# Nanobody substitutions against an antibiotic biosynthesis monooxygenase

The target is an antibiotic biosynthesis monooxygenase from Actinomycetes.

Target sequence: MSGEVRVLVHHHAEEPEEIRRAYHEVSSALAGVPGMLGNELLESVAGRPGFVVLSRWRDLRSFLAWEQGAEHRRSTAPLRPYQDRDLPVPYAIYQVSAAY

Starting nanobody, numbered sequentially along the chain: QVQLQESGGGLVQAGGSLRLSCAASGRTDSIYSMGWFRKAPGKEREFVAAIDLEDGGIYYADSVKGRFAFSRDNAKNTVYLQMNSLKPEDTAVYYCVAGTGFYGGLRISILYKYWGQGTQVTVSS

The two are predicted to dock like this:
Amino acid sequence: MSGEVRVLVHHHAEEPEEIRRAYHEVSSALAGVPGMLGNELLESVAGRPGFVVLSRWRDLRSFLAWEQGAEHRRSTAPLRPYQDRDLPVPYAIYQVSAAY
Amino acid sequence: QVQLQESGGGLVQAGGSLRLSCAASGRTDSIYSMGWFRKAPGKEREFVAAIDLEDGGIYYADSVKGRFAFSRDNAKNTVYLQMNSLKPEDTAVYYCVAGTGFYGGLRISILYKYWGQGTQVTVSS
């Protein structure tokens, strides 16, 4: 847990079902990515409308190796149109500092 | 491999203008974003401006919006930063950056794979 990384990417669409469909397509293609511990689609229930794709990684190096690789771009293409570019910081990267 | 070469830095009086250029060479068909970060002494690297090469969208830091103008050559291998109404606070080393695999992170420095050597901009009062 310590040293693990959480990556949050905000998404928005006029038709929310488009994001759900794209998420499932992307996530089905991510099986076996080295260092990926899992991912979730989070839907806002309060505050800013939209979705967050939360991915969990063993460490920062494994996330960066994937993100900067050619496979990443192909695998995430279905979700890329829905990134929430109206947010000033739509992409957040955290390292787990403590957990219970 | 992509190489980035900046030019156009220098010393200028407050209120003045400079134009930075960045030429990309090598496997430029693999880059999907280009932009500028800056580093002043004692400060963290700061996002300045970037373009998403897929849709042409241009993004600025709030501190430079309205004063700096980002543009690119139609050939798509060279980008420019026109810096007007310069202030002493703009003094920094300016780095050209390029990214290969974007998922919304145009403002996040660690997501850019390629960095130029930097060009110094000094704004005197």
């Amino acid at each position: 847990m310590s040293g693990e990384v959480r990556v949050l990417v905000h998404h928005h669409a006029e038709e929310p079902e488009e994001i759900r469909r794209a998420y499932h397509e992307v996530s089905s293609a991510l099986a076996g990515v080295p260092g990926m511990l899992g991912n979730e689609l989070l839907e806002s229930v309060a505050g800013r409308p939209g979705f967050v794709v939360l991915s969990r990684w063993r460490d920062l190096r494994s996330f960066l190796a994937w993100e900067q690789g050619a496979e990443h771009r192909r695998s995430t293409a279905p979700l890329r149109p829905y990134q929430d570019r109206d947010l000033p910081v739509p992409y957040a990267i955290y390292q787990v500092s403590a957990a219970y | 491999q992509v190489q980035l070469q900046e030019s156009g830095g220098g010393l200028v009086q407050a209120g003045g203008s400079l134009r930075l250029s960045c030429a990309a060479s090598g496997r430029t068909d693999s880059i999907y974003s280009m932009g500028w970060f800056r580093k002043a002494p004692g400060k963290e690297r700061e996002f300045v401006a970037a373009i998403d090469l897929e849709d042409g969208g241009i993004y600025y830091a709030d501190s430079v919006k309205g004063r700096f103008a980002f543009s690119r050559d139609n050939a798509k291998n060279t980008v420019y930063l026109q810096m007007n109404s310069l202030k002493p606070e703009d003094t920094a080393v300016y780095y050209c950056v390029a990214g290969t695999g974007f998922y919304g992170g145009l403002r996040i420095s660690i997501l850019y794979k390629y960095w130029g050597q930097g060009t110094q901009v000094t704004v005197s009062s």

Every structure and outcome here comes from computational prediction, not from laboratory measurement.

## D52→L and Y103→F

Nanobody D52, in CDR2, forms a salt bridge with target R85. Y103, in CDR3, packs against target V9, H11, T76, L79 and Y91 and hydrogen-bonds to H11. The variant underperforms in silico. It has no reliable pose, so the lost charge and lost hydroxyl are only possible explanations.

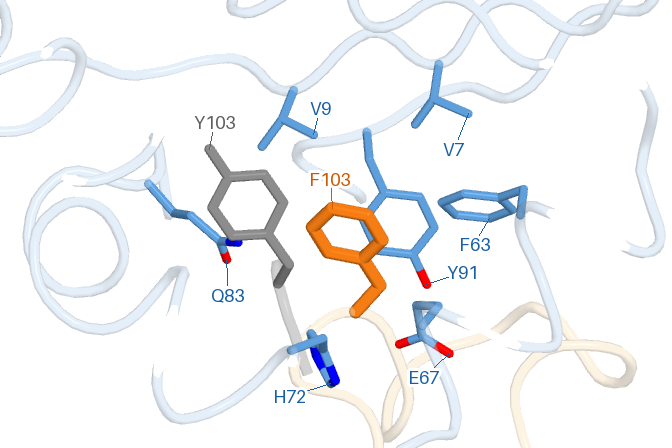
Y103→F near target H72, Q83 and Y91, with the old side chain gray, the new one orange and target residues blue. Throughout, dashed lines are the polar contacts of just the one model drawn; the description keeps to bonds found in a majority of the models.

## G101→S

G101, in CDR3, only grazes target E67 and H72. Serine is predicted to be beneficial and is carried forward. It hydrogen-bonds to target E67 and, through its backbone, to R73, plausibly anchoring the loop. Nanobody F102 gains packing on target H72 and R80, while nanobody D52 and D55 lose their salt bridges to target R85.

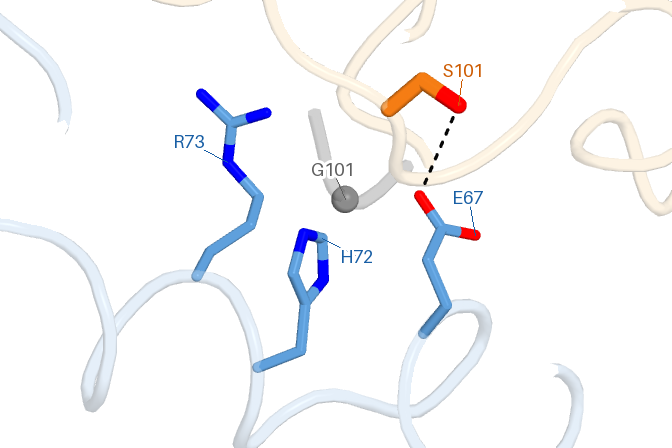
G101→S with target E67, H72 and R73.

## Y103→E and G104→Q

Nanobody Y103 now packs on target R85 and P90 and hydrogen-bonds to the backbone of R85 and L87. G104 makes a backbone hydrogen bond to target Q83. The predicted effect is negative. E103 pairs with target R85 and Q104 rests on P90 and Y91, but apparently neither offsets the lost bonds, including nanobody E54's salt bridge to target R73.

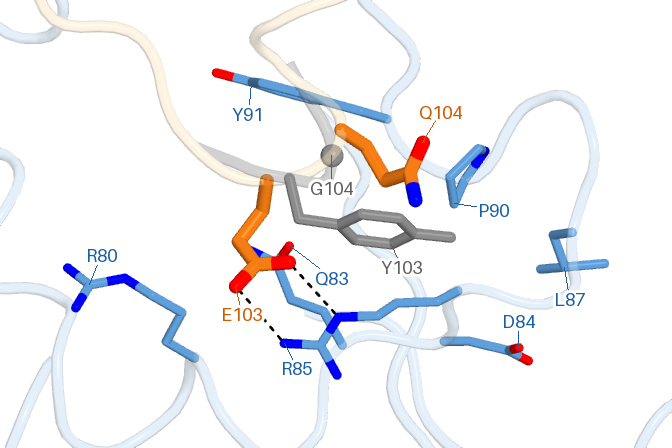
Y103→E and G104→Q near target Q83, R85, P90 and Y91.

## T100→A and G105→T

In CDR3, T100 packs on target Q68 and hydrogen-bonds with E67 and R73, while G105 brushes target Y91. This variant is expected to be a much weaker binder. T105 packs on Y91, but A100 keeps no stable contact. Losing threonine's polar anchor may be the cost, though neither substitution is tested alone.

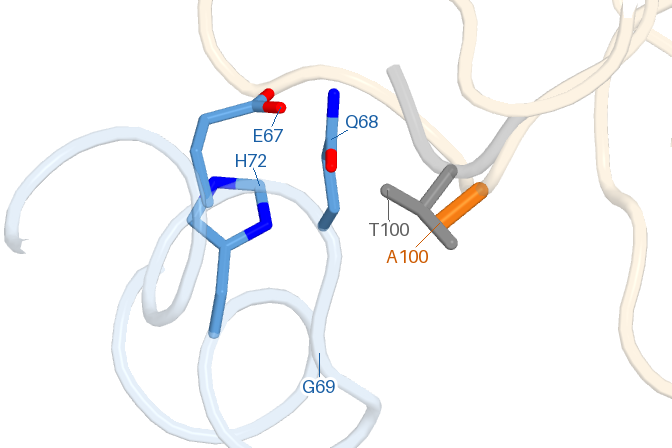
T100→A with target E67, Q68, G69 and H72.

## G104→I

Nanobody G104 holds target Q83 through a backbone hydrogen bond. With isoleucine, the design is predicted to bind more weakly. I104 packs against target Q83, P90 and Y91, but that bond disappears and neighboring Y103 lets go of target L87 and P90. The loop as it stands may accommodate the branched side chain poorly.

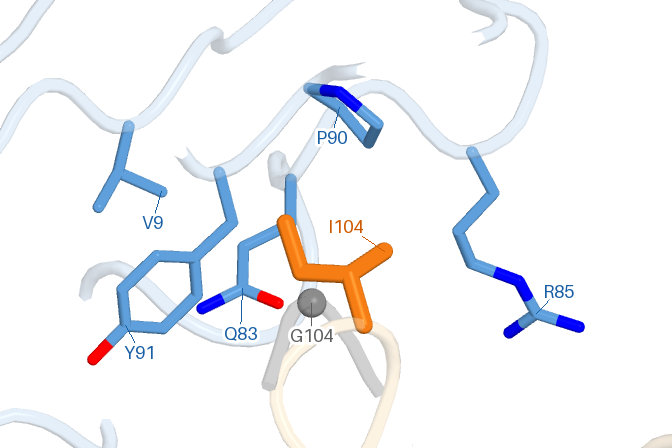
G104→I with target Q83, P90 and Y91.

## G57→S and F102→D

G57, in CDR2, has no lasting target contact, while F102, in CDR3, lies against target H72, R73, R80 and Q83. The pair outperforms in silico and becomes the best design so far. D102 forms a salt bridge with R80 and a hydrogen bond with Q83, while S57 stays unengaged. An acid plausibly suits this arginine-rich patch, although the two effects are not separated.

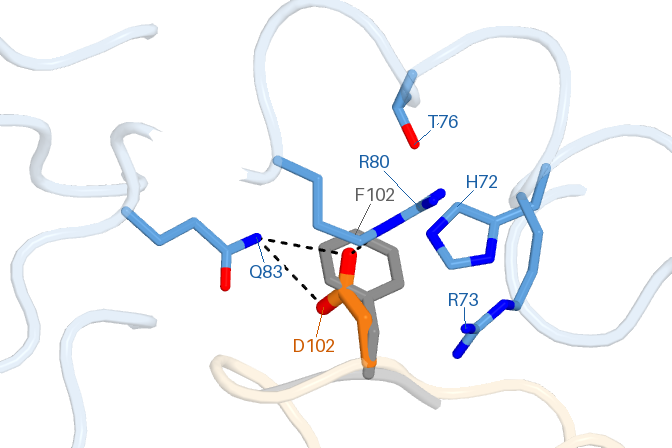
F102→D with target H72, R73, R80 and Q83.

## Y32→W and G104→I

Y32, in CDR1, packs on target R73, and G104 still bonds to target Q83. Together the substitutions are predicted to be deleterious. W32 keeps the R73 contact, and I104 packs as before. Nanobody Y103 again loses target L87 and P90, and nanobody R107 loses its bond to target P88, suggesting a disturbed CDR3.

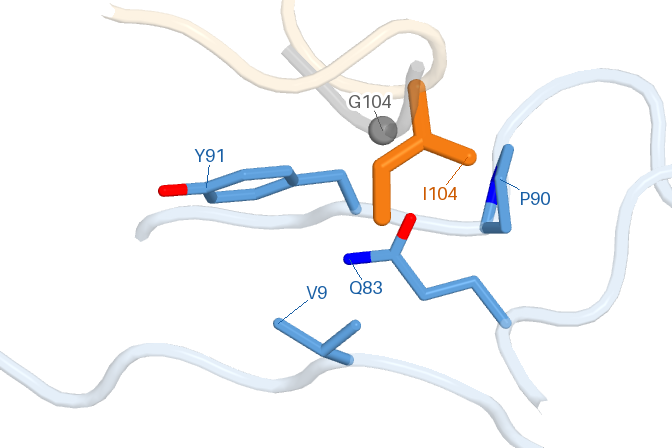
G104→I with target V9, Q83, P90 and Y91.

## Y32→W

Here only nanobody Y32, which rests on target R73, is replaced. The substitution is predicted to be neutral and is not kept. Tryptophan packs on the same arginine, so either ring seems adequate. This points to I104 as the liability in the previous variant.

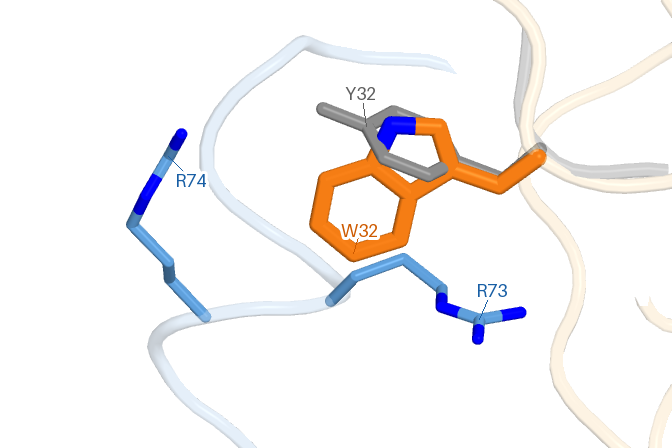
Y32→W with target R73 and R74.

## G104→I and G105→A

These adjacent CDR3 glycines offer a backbone bond to target Q83 and a glancing contact with Y91. Replacing both is expected to give a stronger binder, and both substitutions are carried forward.

I104 packs on target Q83, R85, P90 and Y91, and A105 on Y91. Nanobody D55 and S57 engage target R85, and T100 gains a bond to target E67 as S101 loses its own. Since I104 underperforms beside glycine, alanine may shape the loop to seat it, though A105 is never tested alone.

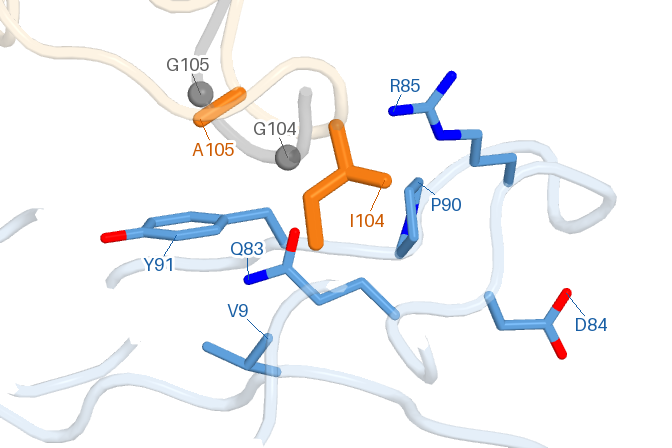
G104→I and G105→A with target Q83, R85, P90 and Y91.

## D52→E

In the best design so far, nanobody D52 forms a salt bridge with target R73. Glutamate leaves predicted binding essentially unchanged, so aspartate stays. The salt bridge survives, suggesting that the flexible arginine accepts either length of acid.

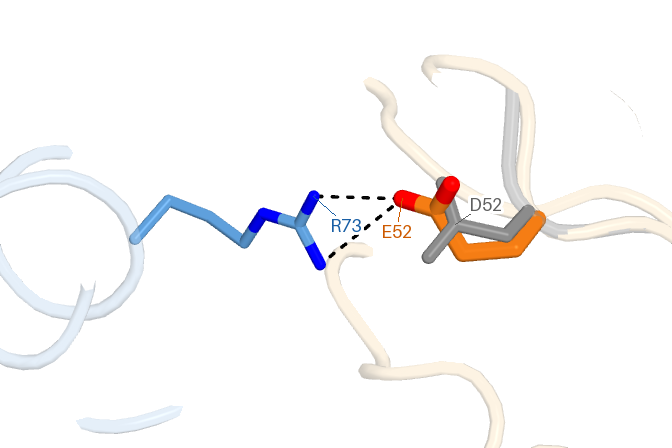
D52→E with target R73.

## S57→Q and S101→Y

Nanobody S57 hydrogen-bonds to target R85, and the backbone of S101 to target R73. The predicted effect is strongly negative. Q57 hardly reaches R85, and Y101 packs on target E67 and H72 without the R73 bond. Nanobody D52, T100 and L111 also lose polar contacts, so added bulk may unsettle the surrounding network.

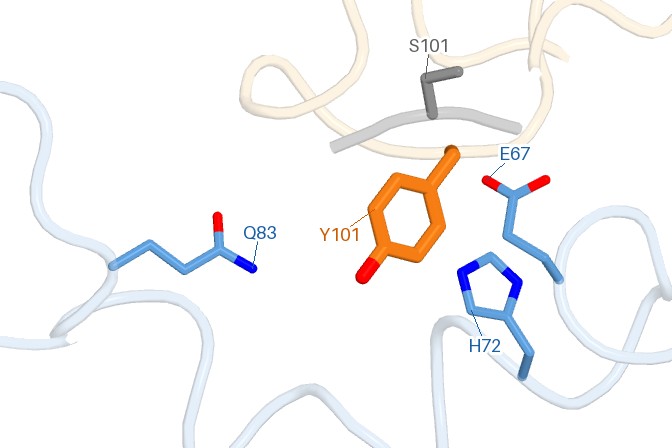
S101→Y with target E67, H72 and Q83.

## D52→N and D102→L

Both nanobody aspartates pair with target R73, and D102 also engages R80 and Q83. The variant is predicted to bind far more weakly. No dependable pose emerges, but removing two negative charges that face arginines is a likely cause.

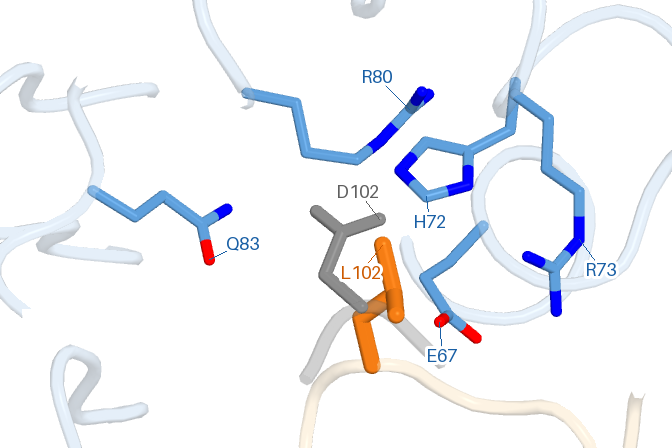
D102→L with target R73, R80 and Q83.

## S101→K and R107→T

In CDR3, S101 bonds through its backbone to target R73, and R107 bonds to the backbone of target P88. This combination underperforms severely in silico. Its placement is too uncertain to read contacts from. Lysine may be repelled by R73, and threonine may be too short to reach P88.

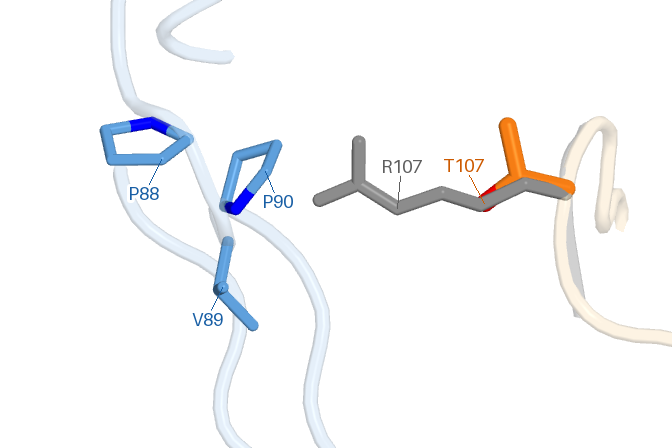
R107→T, overlaid on the earlier design's pose, with target P88, V89 and P90.

## D102→F and A105→S

Nanobody D102 engages target R73, R80 and Q83, while A105 packs on target Y91. The substitutions are predicted to be highly deleterious. The model settles on no clear pose. Restoring phenylalanine removes the charge that paired with the arginines, which may matter, but serine's share is unknown.

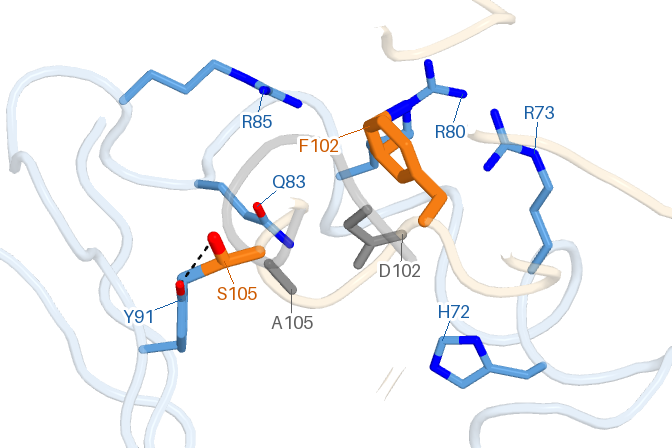
D102→F and A105→S near target R73, R80, Q83 and Y91.

## T100→L and D102→Q

Nanobody T100 hydrogen-bonds with target E67 and H72 and packs on Q68, while D102 bridges target R73 and R80. A far weaker binder is expected. The pose shifts, and L100 retains only the Q68 packing. Q102 hydrogen-bonds to target R80, E67 and Y91, but neutral bonds probably cannot replace both the salt bridges and threonine's anchoring.

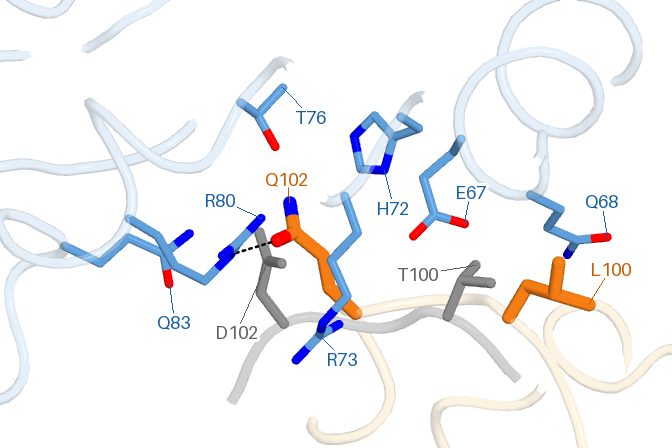
T100→L and D102→Q with target E67, Q68, R73 and R80.

## Y103→R and L111→F

In CDR3, Y103 rests on target R85, while L111 sits among target F63, E67, Y91 and I93 and bonds through its backbone to Q68. The predicted effect is sharply negative. R103 puts a positive charge beside R85. F111 reaches target L64 but loses the Q68 bond, and nanobody D52, S57 and T100 lose polar contacts. Repulsion, crowding or both could be responsible.

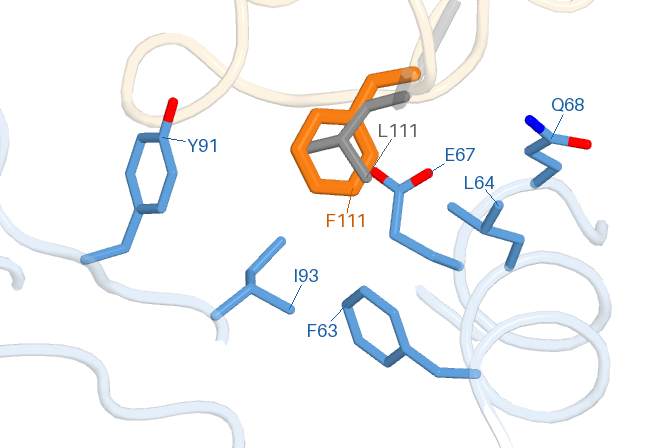
L111→F with target F63, L64, E67, Y91 and I93.

## Y103→L and A105→N

Nanobody Y103 packs against target R85, and A105 against target Y91. In silico, the variant underperforms by a wide margin. Without a trustworthy pose, contacts cannot explain this. Leucine lacks a ring to lay against arginine, and asparagine may be too large or polar beside Y91.

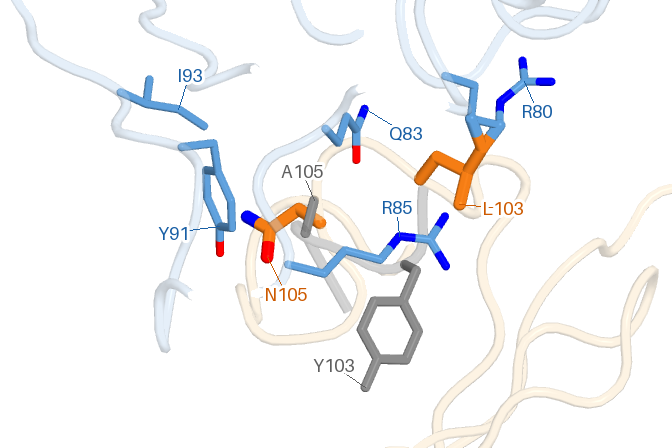
Y103→L and A105→N near target Q83, R85 and Y91.

## Y32→A and L111→F

Nanobody Y32 covers target R73, and L111 occupies the largely hydrophobic patch around target F63 and I93. This design is predicted to bind much more weakly. Its pose is unresolved. Alanine removes the ring on R73, and F111 appears in a second poor variant, but neither is isolated.

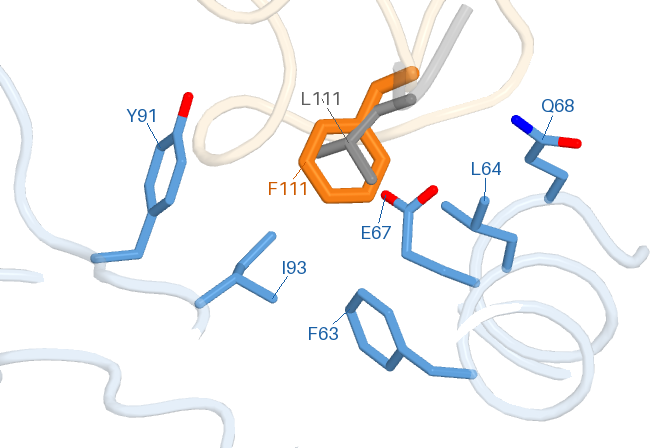
L111→F with target F63, Y91 and I93.

## The final design

The best design overall carries G57→S, G101→S, F102→D, G104→I and G105→A. It has a confidently modelled interface and is predicted to bind far more tightly than the starting nanobody.

Final sequence: QVQLQESGGGLVQAGGSLRLSCAASGRTDSIYSMGWFRKAPGKEREFVAAIDLEDGSIYYADSVKGRFAFSRDNAKNTVYLQMNSLKPEDTAVYYCVAGTSDYIALRISILYKYWGQGTQVTVSS

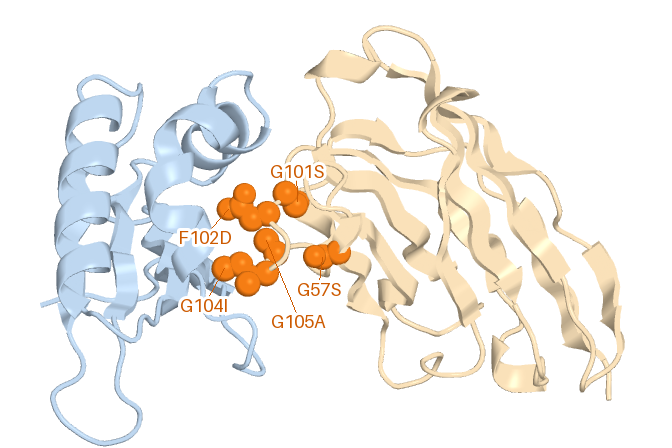
The final complex, with the target pale blue, the nanobody pale orange and side chains that differ from the start as orange spheres.

## What this target wants from a binder

The predictions favor acids facing the target's arginines: nanobody D52, E54 and D102 at R73, D102 also at R80, and D55 at R85. Nanobody position 52 accepts either acid, and position 32 accepts tyrosine or tryptophan against target R73.

Small polar side chains are favored at nanobody T100 and S101, along the target's E67 to R73 stretch, and at S57 beside target R85, where nanobody Y103 also packs. Nonpolar contact comes from nanobody I104 and A105, favored as a pair near target P90 and Y91, and from I108, I110 and L111 around target Y91 and I93.

The predictions disfavor I104 beside G105, neutralizing nanobody positions 52 or 102, placing positive charges near the target's arginines, replacing T100 or Y103, and enlarging S101 or L111. Apart from the first, these warnings rest on paired substitutions, so each position's share remains uncertain.